Antibody Fv variants against 5-hydroxyisourate hydrolase

An arginine set among the alanines of a largely nonpolar strand was the most distinctive residue of this site on 5-hydroxyisourate hydrolase from the Burkholderia cepacia complex. All structures and outcomes here were computed, and none was measured in an assay.

Target sequence: MTGISTHLLDVTSGKPIVGVRIELFDLDARPPVLVARAASNADGRNDAPMMSGDLARSGTFELRFHLGAYFTAPDALLDVVAVRFTVTDPAQHYHVPLLCTPWYASVYRGS

Starting Fv: VH: QVQLQESGPGLVKPSETLSLTCTVSGFSVSNYFSHWVRQAPGKGLEWLGVIFGDVLTEYNTPFTSRLTISVDTSKNQFSLKLSSVTAADTAVYYCAREELPTLQHWGQGTLVTVSS VL: EIVLTQSPDFQSVTPKEKVTITCRASQSVDGNLHWYQQKPDQSPKLLIKHASTLESGIPSRFSGSGSGTDFTLTINSLEAEDAATYYCQQSYSDLWTFGQGTKLEIK

Predicted structure:
């Protein structure tokens, strides 16, 4: 399986984050270009991997998570969380989950 | 093998609601951005809006009060309703699926005429 | 809203000529500008994505260039089958827009 996927979890509630706009940018382009987008579904996921199959390639990419529309607390810190990462082997799957609150975000490579 | 096909009435009376359905195959409508685009006779392409599953919609500004895009995941369909139509809404209506934030896959289009 | 203005609106062209079509955005769209071809009575067809990347199956006589606000589609040796209307489209904003179109006809 190829491509890029994510999973958004609200750490405070332990529940998936639904309806967050997710953008994937190719940073090897100058200037960067939007190459895929999704929204988190009812499970907090994008079920169709981005940049998969014939579209899979190595490069430097950036995921942007538009959390501001989801977390509406007046003192929320996070609006857009950007995660820059490298795909070195496009034959692999890259799962990049986001754990967050309005004031904290953590990202890692999952499975 | 991605396929999209528009269906619905070709004639709609002024002030009524234009209603179209796009039936898709080769992908699940819940997993992709699905768009409506129209083209008045002899005119250019006009983007109407987009839906992603049942969680996100976006409408072109002039249509926000009249346009509803919806999805039926069990039928693998998405639909357009445009209320209070006038002759200015006469157009070929296309459904399309986004890939790499472009429209690679288009339906054949269906002409809807708004006339008494 | 990001307005895309194409030039020219219409051009009568001779086969084998080089044809240049421009698209100007009302604000920067970075490289998020795409080109479509529409032949009479057909659905639009994607030609070029992200300003300069040729879509699979599109002849190499088509090329695209530009970034920011100014973009160009070039047909390096026009063929009769290239008579069509060409549209630019931006995906920079959540509210997509198309240019007004450029119609090419064969003399």
């Amino acid at each position: 399986m190829t491509g890029i996927s994510t999973h958004l979890l609200d750490v405070t509630s332990g529940k998936p984050i639904v309806g967050v706009r997710i953008e994937l940018f190719d940073l090897d382009a100058r200037p960067p270009v939007l190459v895929a987008r999704a929204a988190s579904n009812a499970d907090g996921r994008n079920d169709a991997p981005m940049m998969s199959g014939d579209l899979a390639r190595s490069g430097t990419f950036e995921l942007r998570f538009h959390l501001g529309a989801y977390f509406t607390a007046p003192d929320a810190l996070l609006d857009v969380v950007a995660v820059r990462f490298t795909v070195t082997d496009p034959a692999q799957h890259y799962h990049v989950p986001l754990l967050c609150t309005p004031w904290y975000a953590s990202v890692y490579r999952g499975s | 093998q991605v396929q999209l096909q528009e269906s619905g009435p070709g004639l709609v009376k002024p002030s009524e609601t234009l209603s179209l359905t796009c039936t898709v195959s080769g992908f699940s409508v819940s997993n992709y951005f699905s768009h409506w685009v129209r083209q008045a006779p002899g005119k250019g392409l006009e983007w109407l809006g987009v839906i992603f599953g049942d969680v996100l919609t976006e409408y072109n500004t002039p249509f926000t009060s009249r346009l509803t895009i919806s999805v039926d995941t069990s039928k693998n369909q998405f639909s357009l309703k445009l209320s209070s139509v006038t002759a200015a809404d006469t157009a070929v209506y296309y459904c399309a699926r986004e890939e790499l934030p472009t429209l690679q896959h288009w339906g054949q289009g269906t002409l809807v005429t708004v006339s008494s | 809203e990001i307005v895309l203005t194409q030039s020219p609106d219409f051009q009568s062209v001779t086969p084998k000529e080089k044809v240049t079509i421009t698209c100007r955005a009302s604000q920067s769209v970075d490289g998020n500008l795409h080109w479509y071809q529409q032949k009479p009575d057909q659905s639009p067809k994607l030609l070029i994505k992200h300003a300069s990347t040729l879509e699979s199956g599109i002849p190499s006589r088509f090329s695209g260039s530009g970034s920011g606000t100014d973009f160009t589609l070039t047909i390096n040796s026009l063929e009769a089958e290239d008579a069509a209307t060409y549209y630019c489209q931006q995906s920079y904003s959540d509210l997509w827009t198309f240019g007004q179109g450029t119609k090419l006809e064969i003399k």

Numbering is sequential along each chain and follows no antibody scheme. In the starting model that arginine, target R37, lay against heavy-chain F33 and light-chain W96 and formed salt bridges with heavy-chain E98 and light-chain D94. CDR-H2 covered target G19, R21, A38 and A39, while CDR-H3 and the first two light-chain CDRs met the stretch from target P31 to A36. This design was the first reference.

Trial 1 combined heavy-chain E98→Q/light-chain H50→I. E98 had paired with target R37, and H50 had rested on target V33 and V35 while hydrogen bonding to the L34 backbone. With both substitutions, predicted binding dropped, and the reference stayed. The variant had no reliable pose, so its contacts were unknown. Losing either the charge pair or the hydrogen bond could have been responsible.

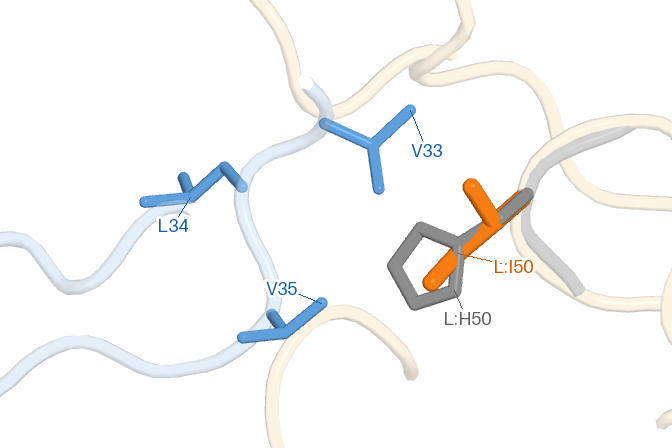
Light-chain H50→I is laid onto the reference pose, with the old side chain in gray, the new one in orange and target V33, L34 and V35 in blue. Here and below, any dashes link polar atoms that lie close in one sampled model; the description keeps to bonds found in a majority of the models.

Trial 2 made heavy-chain E58→D in CDR-H2, where the glutamate had formed a salt bridge with target R21. The predicted result was a large improvement in binding, and the variant became the reference. Aspartate kept the same salt bridge, so the contacts alone did not explain the gain. A side chain shorter by one methylene may have held the charge at a better distance, with less flexibility to lose.

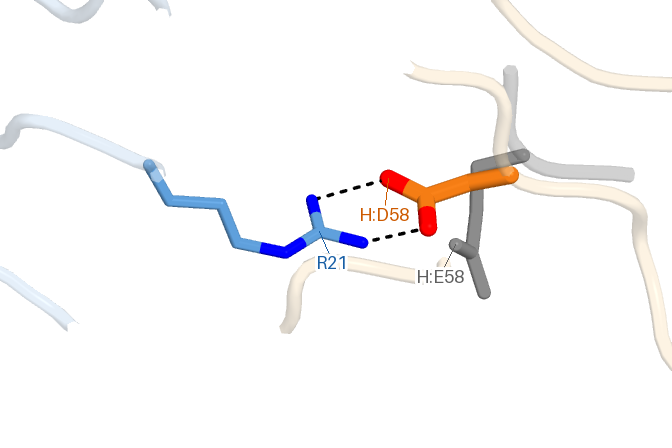
Heavy-chain E58→D is shown beside target R21.

Trial 3 made heavy-chain V29→L/L100→A. V29, in CDR-H1, had no stable target contact, and L100, in CDR-H3, had leaned on target L55. Carrying both, the binder was improved in modelled binding and became the reference. L29 also made no stable contact, while A100 settled against target A36 and heavy-chain N31 gained contact with target A48. The smaller residue may have let CDR-H3 sit closer to the strand, although an indirect contribution from L29 could not be excluded.

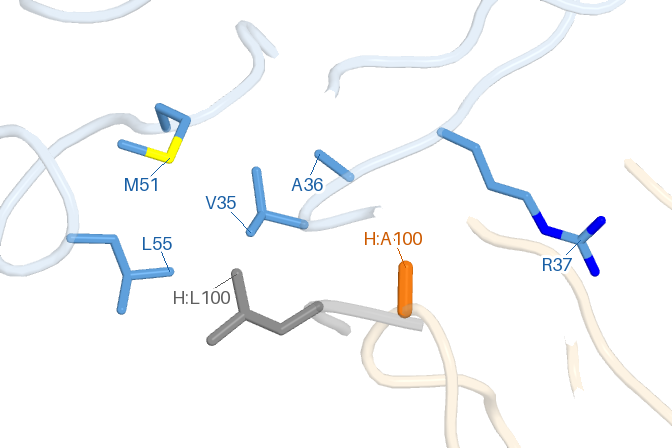
Heavy-chain L100→A is shown with target V35, A36, R37, M51 and L55.

Trial 4 made light-chain D30→E in CDR-L1, where the aspartate had lain against target P31. This did essentially nothing to predicted binding, and the reference was kept. Glutamate met the same proline, which suggested room for a slightly longer acidic side chain.

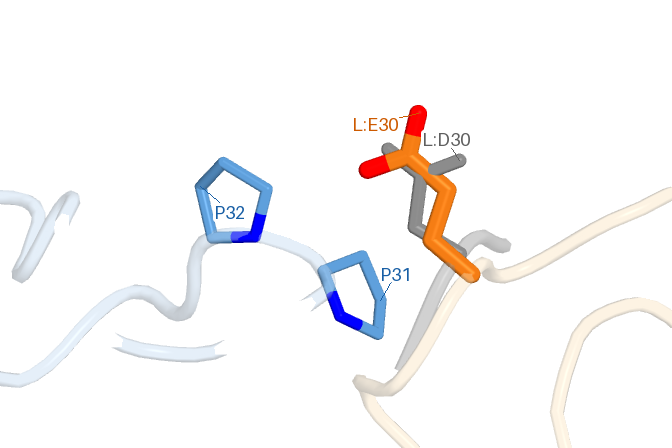
Light-chain D30→E is shown near target P31 and P32.

Trial 5 made heavy-chain H35→E/E98→Q. H35, in CDR-H1, had only grazed target R37, whereas E98 had packed against it and paired with its charge. Computed binding dropped sharply, leaving the reference in place. No dependable pose emerged. Both variants containing E98→Q had lost ground, consistent with an important salt bridge that an acid at heavy-chain position 35 could not replace, but neither tested that substitution alone.

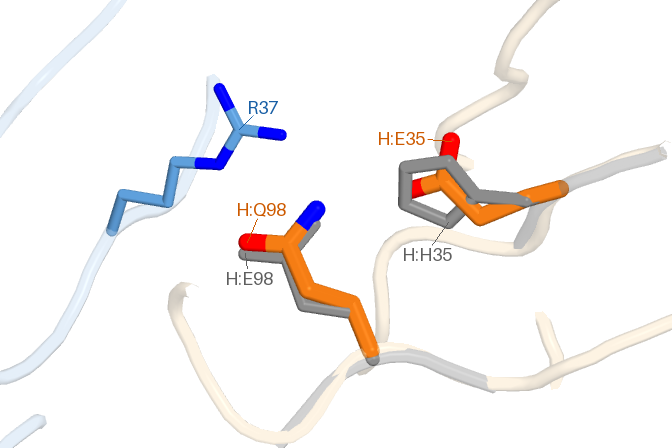
Heavy-chain H35→E/E98→Q is laid onto the reference pose around target R37.

Trial 6 made heavy-chain L56→H/P101→I. L56, in CDR-H2, had covered target R21 and A39, and P101, in CDR-H3, had touched target L34. The result was a predicted loss of binding, and neither was kept. I101 reached target L34 and R37, but H56 only brushed R21. Heavy-chain N31, F52 and V55 also lost their contacts with target A48, A38 and V18, respectively. Such scattered losses suggested that the heavy chain had shifted, through either substitution.

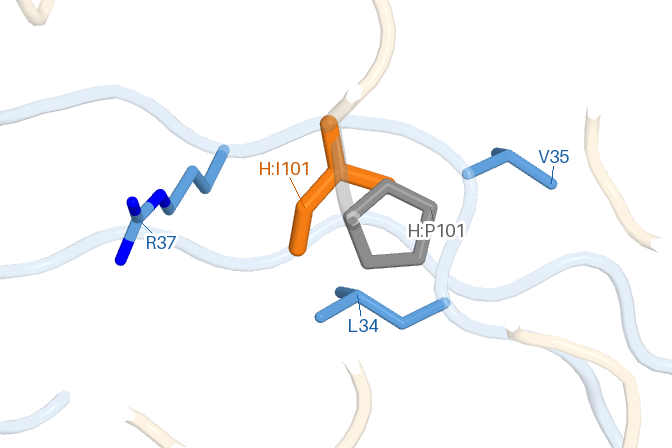
Heavy-chain P101→I is shown with target L34, V35 and R37.

Trial 7 made heavy-chain F52→L/P101→M. The F52 ring in CDR-H2 had spanned target A38 and A39, and P101 had met target L34. With this pair the binder was impaired in predicted binding, so the reference stood. M101 stretched along target L34 through R37, while L52 retained only A39. Heavy-chain V55 and L56 lost contact with target V18 and A39, respectively, and light-chain H50 lost its backbone hydrogen bond. The methionine's wider reach apparently did not compensate for giving up the aromatic ring, the proline's rigidity, or both.

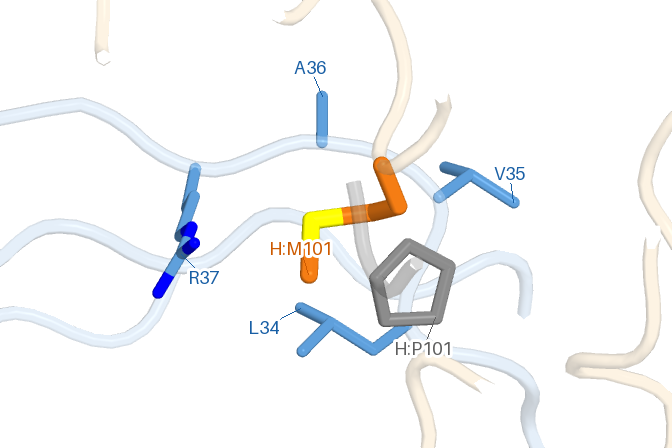
Heavy-chain P101→M is shown with target L34, V35, A36 and R37.

Trial 8 combined heavy-chain D58→K/light-chain D94→S. Both aspartates had formed salt bridges with target R21, and D94, in CDR-L3, had also paired with target R37 while lying near the like charge of E23. The variant greatly reduced expected binding and was set aside. It could not be placed on the target with confidence. Removing both acids and putting a positive charge near R21 probably outweighed any relief of repulsion from E23.

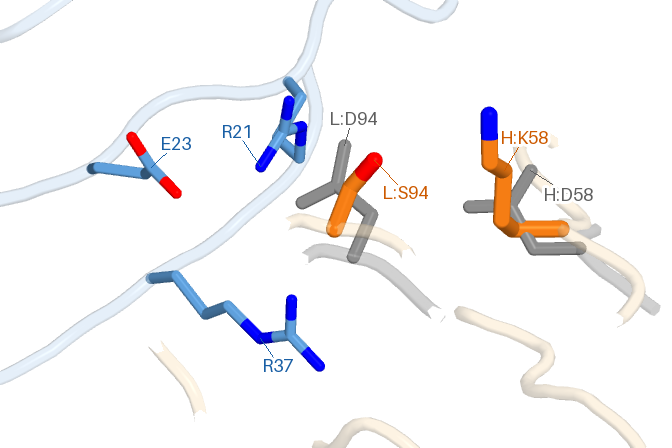
Heavy-chain D58→K/light-chain D94→S is shown with target R21, E23 and R37.

Trial 9 made heavy-chain L56→W/A100→I. L56 had rested on target R21 and A39, and A100 on target A36. Binding fell steeply in the prediction, and the reference was unchanged. The pose was too uncertain to give contacts. Both substitutions added bulk, so crowding against the target strands was plausible at either position.

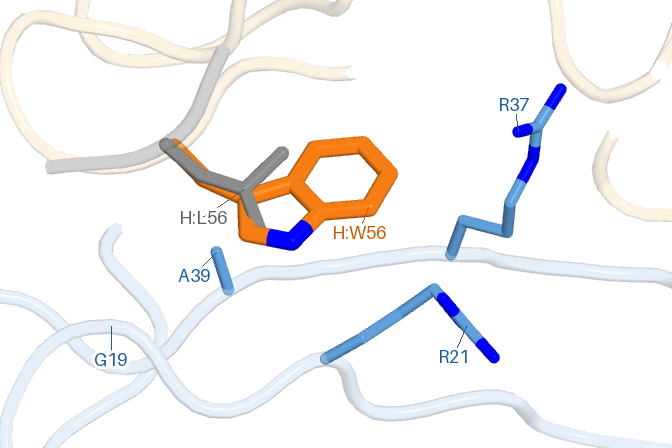
Heavy-chain L56→W is shown with target G19, R21, R37 and A39.

Trial 10 made heavy-chain F33→E/A100→L. F33, in CDR-H1, had lain across target R37 and A38, and A100 had touched A36. The computed result was a large loss of binding, and the pair was not carried forward. There was no trustworthy pose. Earlier designs had docked with leucine at heavy-chain position 100, which cast more suspicion on the loss of the phenylalanine. An acid may have been a poor replacement for a flat ring even beside an arginine, though this trial did not isolate it.

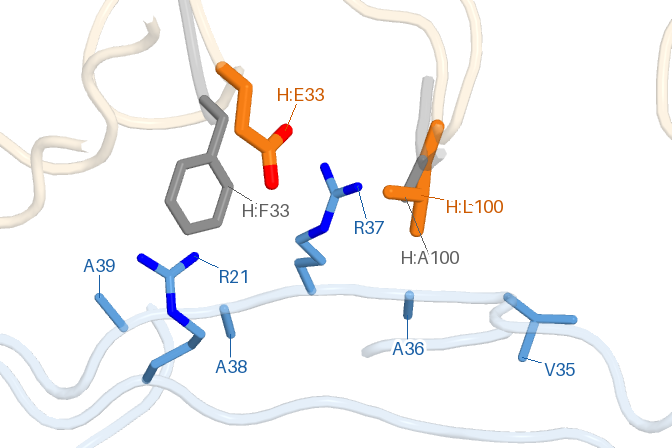
Heavy-chain F33→E/A100→L is shown with target R21 and V35 through A39.

Trial 11 made light-chain D30→I, replacing the aspartate that lay against target P31. Carrying isoleucine, the binder was impaired in modelled binding, and D30 was retained. I30 still met the proline, but heavy-chain V55 lost contact with target G19. The local contacts offered no explanation. Since glutamate had been tolerated, this position may have preferred an acidic or polar residue to a branched hydrophobic one.

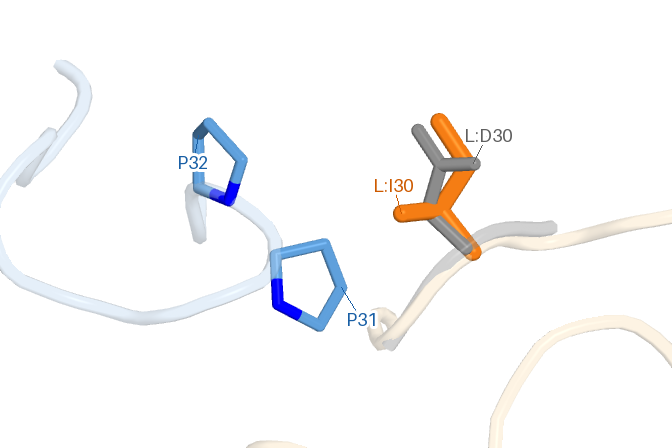
Light-chain D30→I is shown near target P31 and P32.

Trial 12 made light-chain G31→L/N32→Q in CDR-L1. In the reference, G31 had only skimmed target P31, and N32 had made faint contact with target V33 and L34. The variant improved predicted binding and became the reference. L31 packed against target P31 and V33, while Q32 lay against L34 and hydrogen bonded to its backbone. Leucine probably covered nonpolar surface that glycine had left open, and the longer amide may have reached the strand more easily. Their separate shares were unknown.

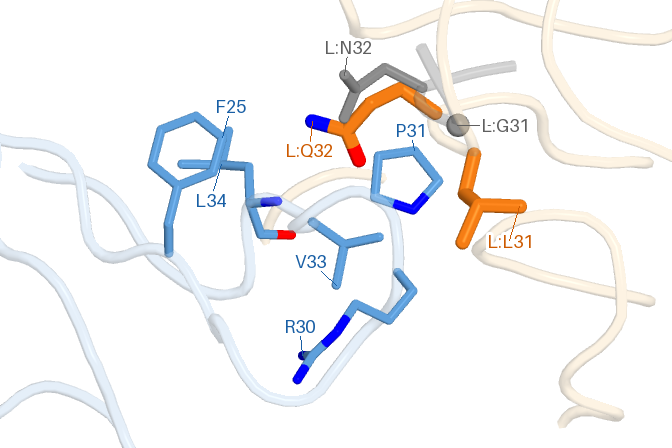
Light-chain G31→L/N32→Q is shown with target F25, R30, P31, V33 and L34.

Trial 13 made heavy-chain N31→G/T57→V. N31, in CDR-H1, had rested on target A48, and T57, in CDR-H2, had no consistent target contact. Modelled binding dropped, and the reference stayed. G31 scarcely reached target D47 and A48, and V57 made no stable contact. Heavy-chain S30 gained a hydrogen bond to target D47, while light-chain D94 lost its packing against target R21. Reduced packing or altered loop shape, from either substitution, may have outweighed the new bond.

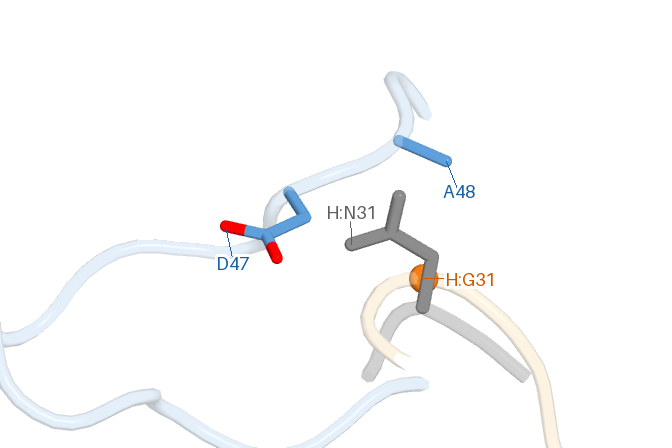
Heavy-chain N31→G is shown beside target D47 and A48.

Trial 14 made light-chain L31→V/H50→N. L31 had covered target P31 and V33, and H50, in CDR-L2, had touched V33 and hydrogen bonded to the L34 backbone. The predicted result was no appreciable change in binding, so the reference was kept. V31 held only P31, N50 made glancing contact with V33 and L34, and light-chain D30 came away from P31. Meanwhile heavy-chain V55 gained contact with target N41, and light-chain D94 no longer sat close to target E23. Those changes may have offset the losses, and the histidine's hydrogen bond appeared dispensable in this setting.

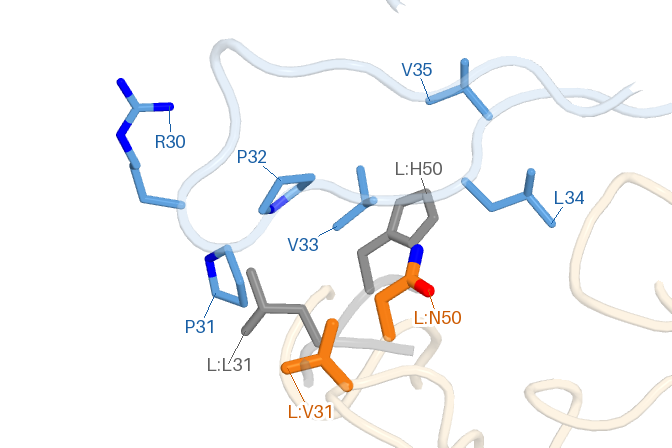
Light-chain L31→V/H50→N is shown along target R30 through V35.

Trial 15 combined heavy-chain P101→K/light-chain L31→A. In this reference P101 had only brushed target L34, while L31 had packed against target P31 and V33. With both, the binder was severely impaired in predicted binding, and neither was adopted. K101 formed a salt bridge with target E23 and touched L34 and R37, and heavy-chain A100 gained contact with target V35. However, A31 hardly reached target P31, light-chain D30 lost that proline, and heavy-chain L56 lost target A39. Thinner packing, a less rigid CDR-H3 or a positive charge beside R37 could each have cost more than the salt bridge returned.

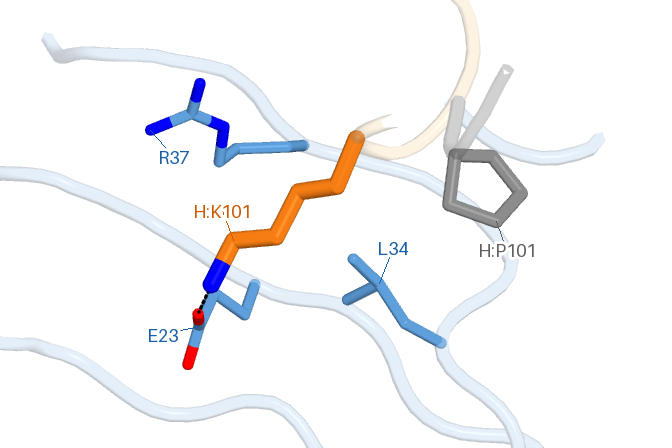
Heavy-chain P101→K is shown with target E23, L34 and R37.

The best design overall came from trial 12 and carried heavy-chain V29→L/E58→D/L100→A with light-chain G31→L/N32→Q. Its predicted binding was far better than that of the start, and its interface was modelled with confidence.

Final Fv: VH: QVQLQESGPGLVKPSETLSLTCTVSGFSLSNYFSHWVRQAPGKGLEWLGVIFGDVLTDYNTPFTSRLTISVDTSKNQFSLKLSSVTAADTAVYYCAREEAPTLQHWGQGTLVTVSS VL: EIVLTQSPDFQSVTPKEKVTITCRASQSVDLQLHWYQQKPDQSPKLLIKHASTLESGIPSRFSGSGSGTDFTLTINSLEAEDAATYYCQQSYSDLWTFGQGTKLEIK

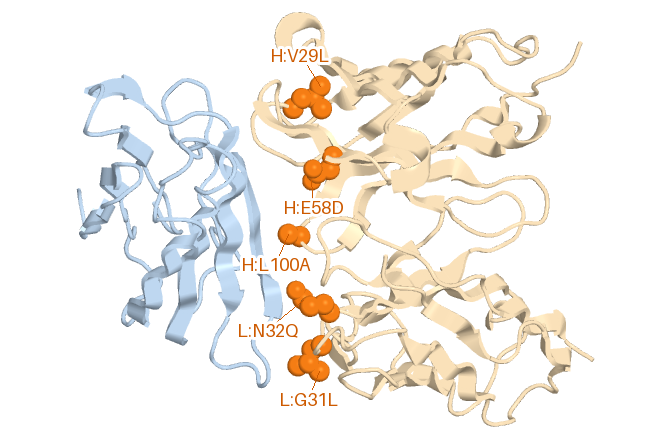
The whole final complex is shown with the target in pale blue, the binder in pale orange and the side chains that differ from the start as orange spheres.

The predictions favored acids facing the target's arginines: heavy-chain E98 at R37, and heavy-chain D58 with light-chain D94 at R21. Aspartate over glutamate at heavy-chain position 58 was the only gain traced to a single substitution. Around those charges, the better designs kept aromatic heavy-chain F33 and F52 over target R37 to A39, with heavy-chain leucine at 56, asparagine at 31, a small residue at 100 and proline at 101. On the light chain, the predictions favored an acid at 30, an aliphatic side chain at 31 against target P31, and glutamine at 32 reaching the target L34 backbone.

They disfavored removing or reversing the acids near the arginines, adding bulk at heavy-chain positions 56, 100 and 101, and placing isoleucine at light-chain position 30. Most of these preferences rested on paired substitutions and remained inferences. A new contact, even a salt bridge, did not ensure better predicted binding when packing elsewhere was lost.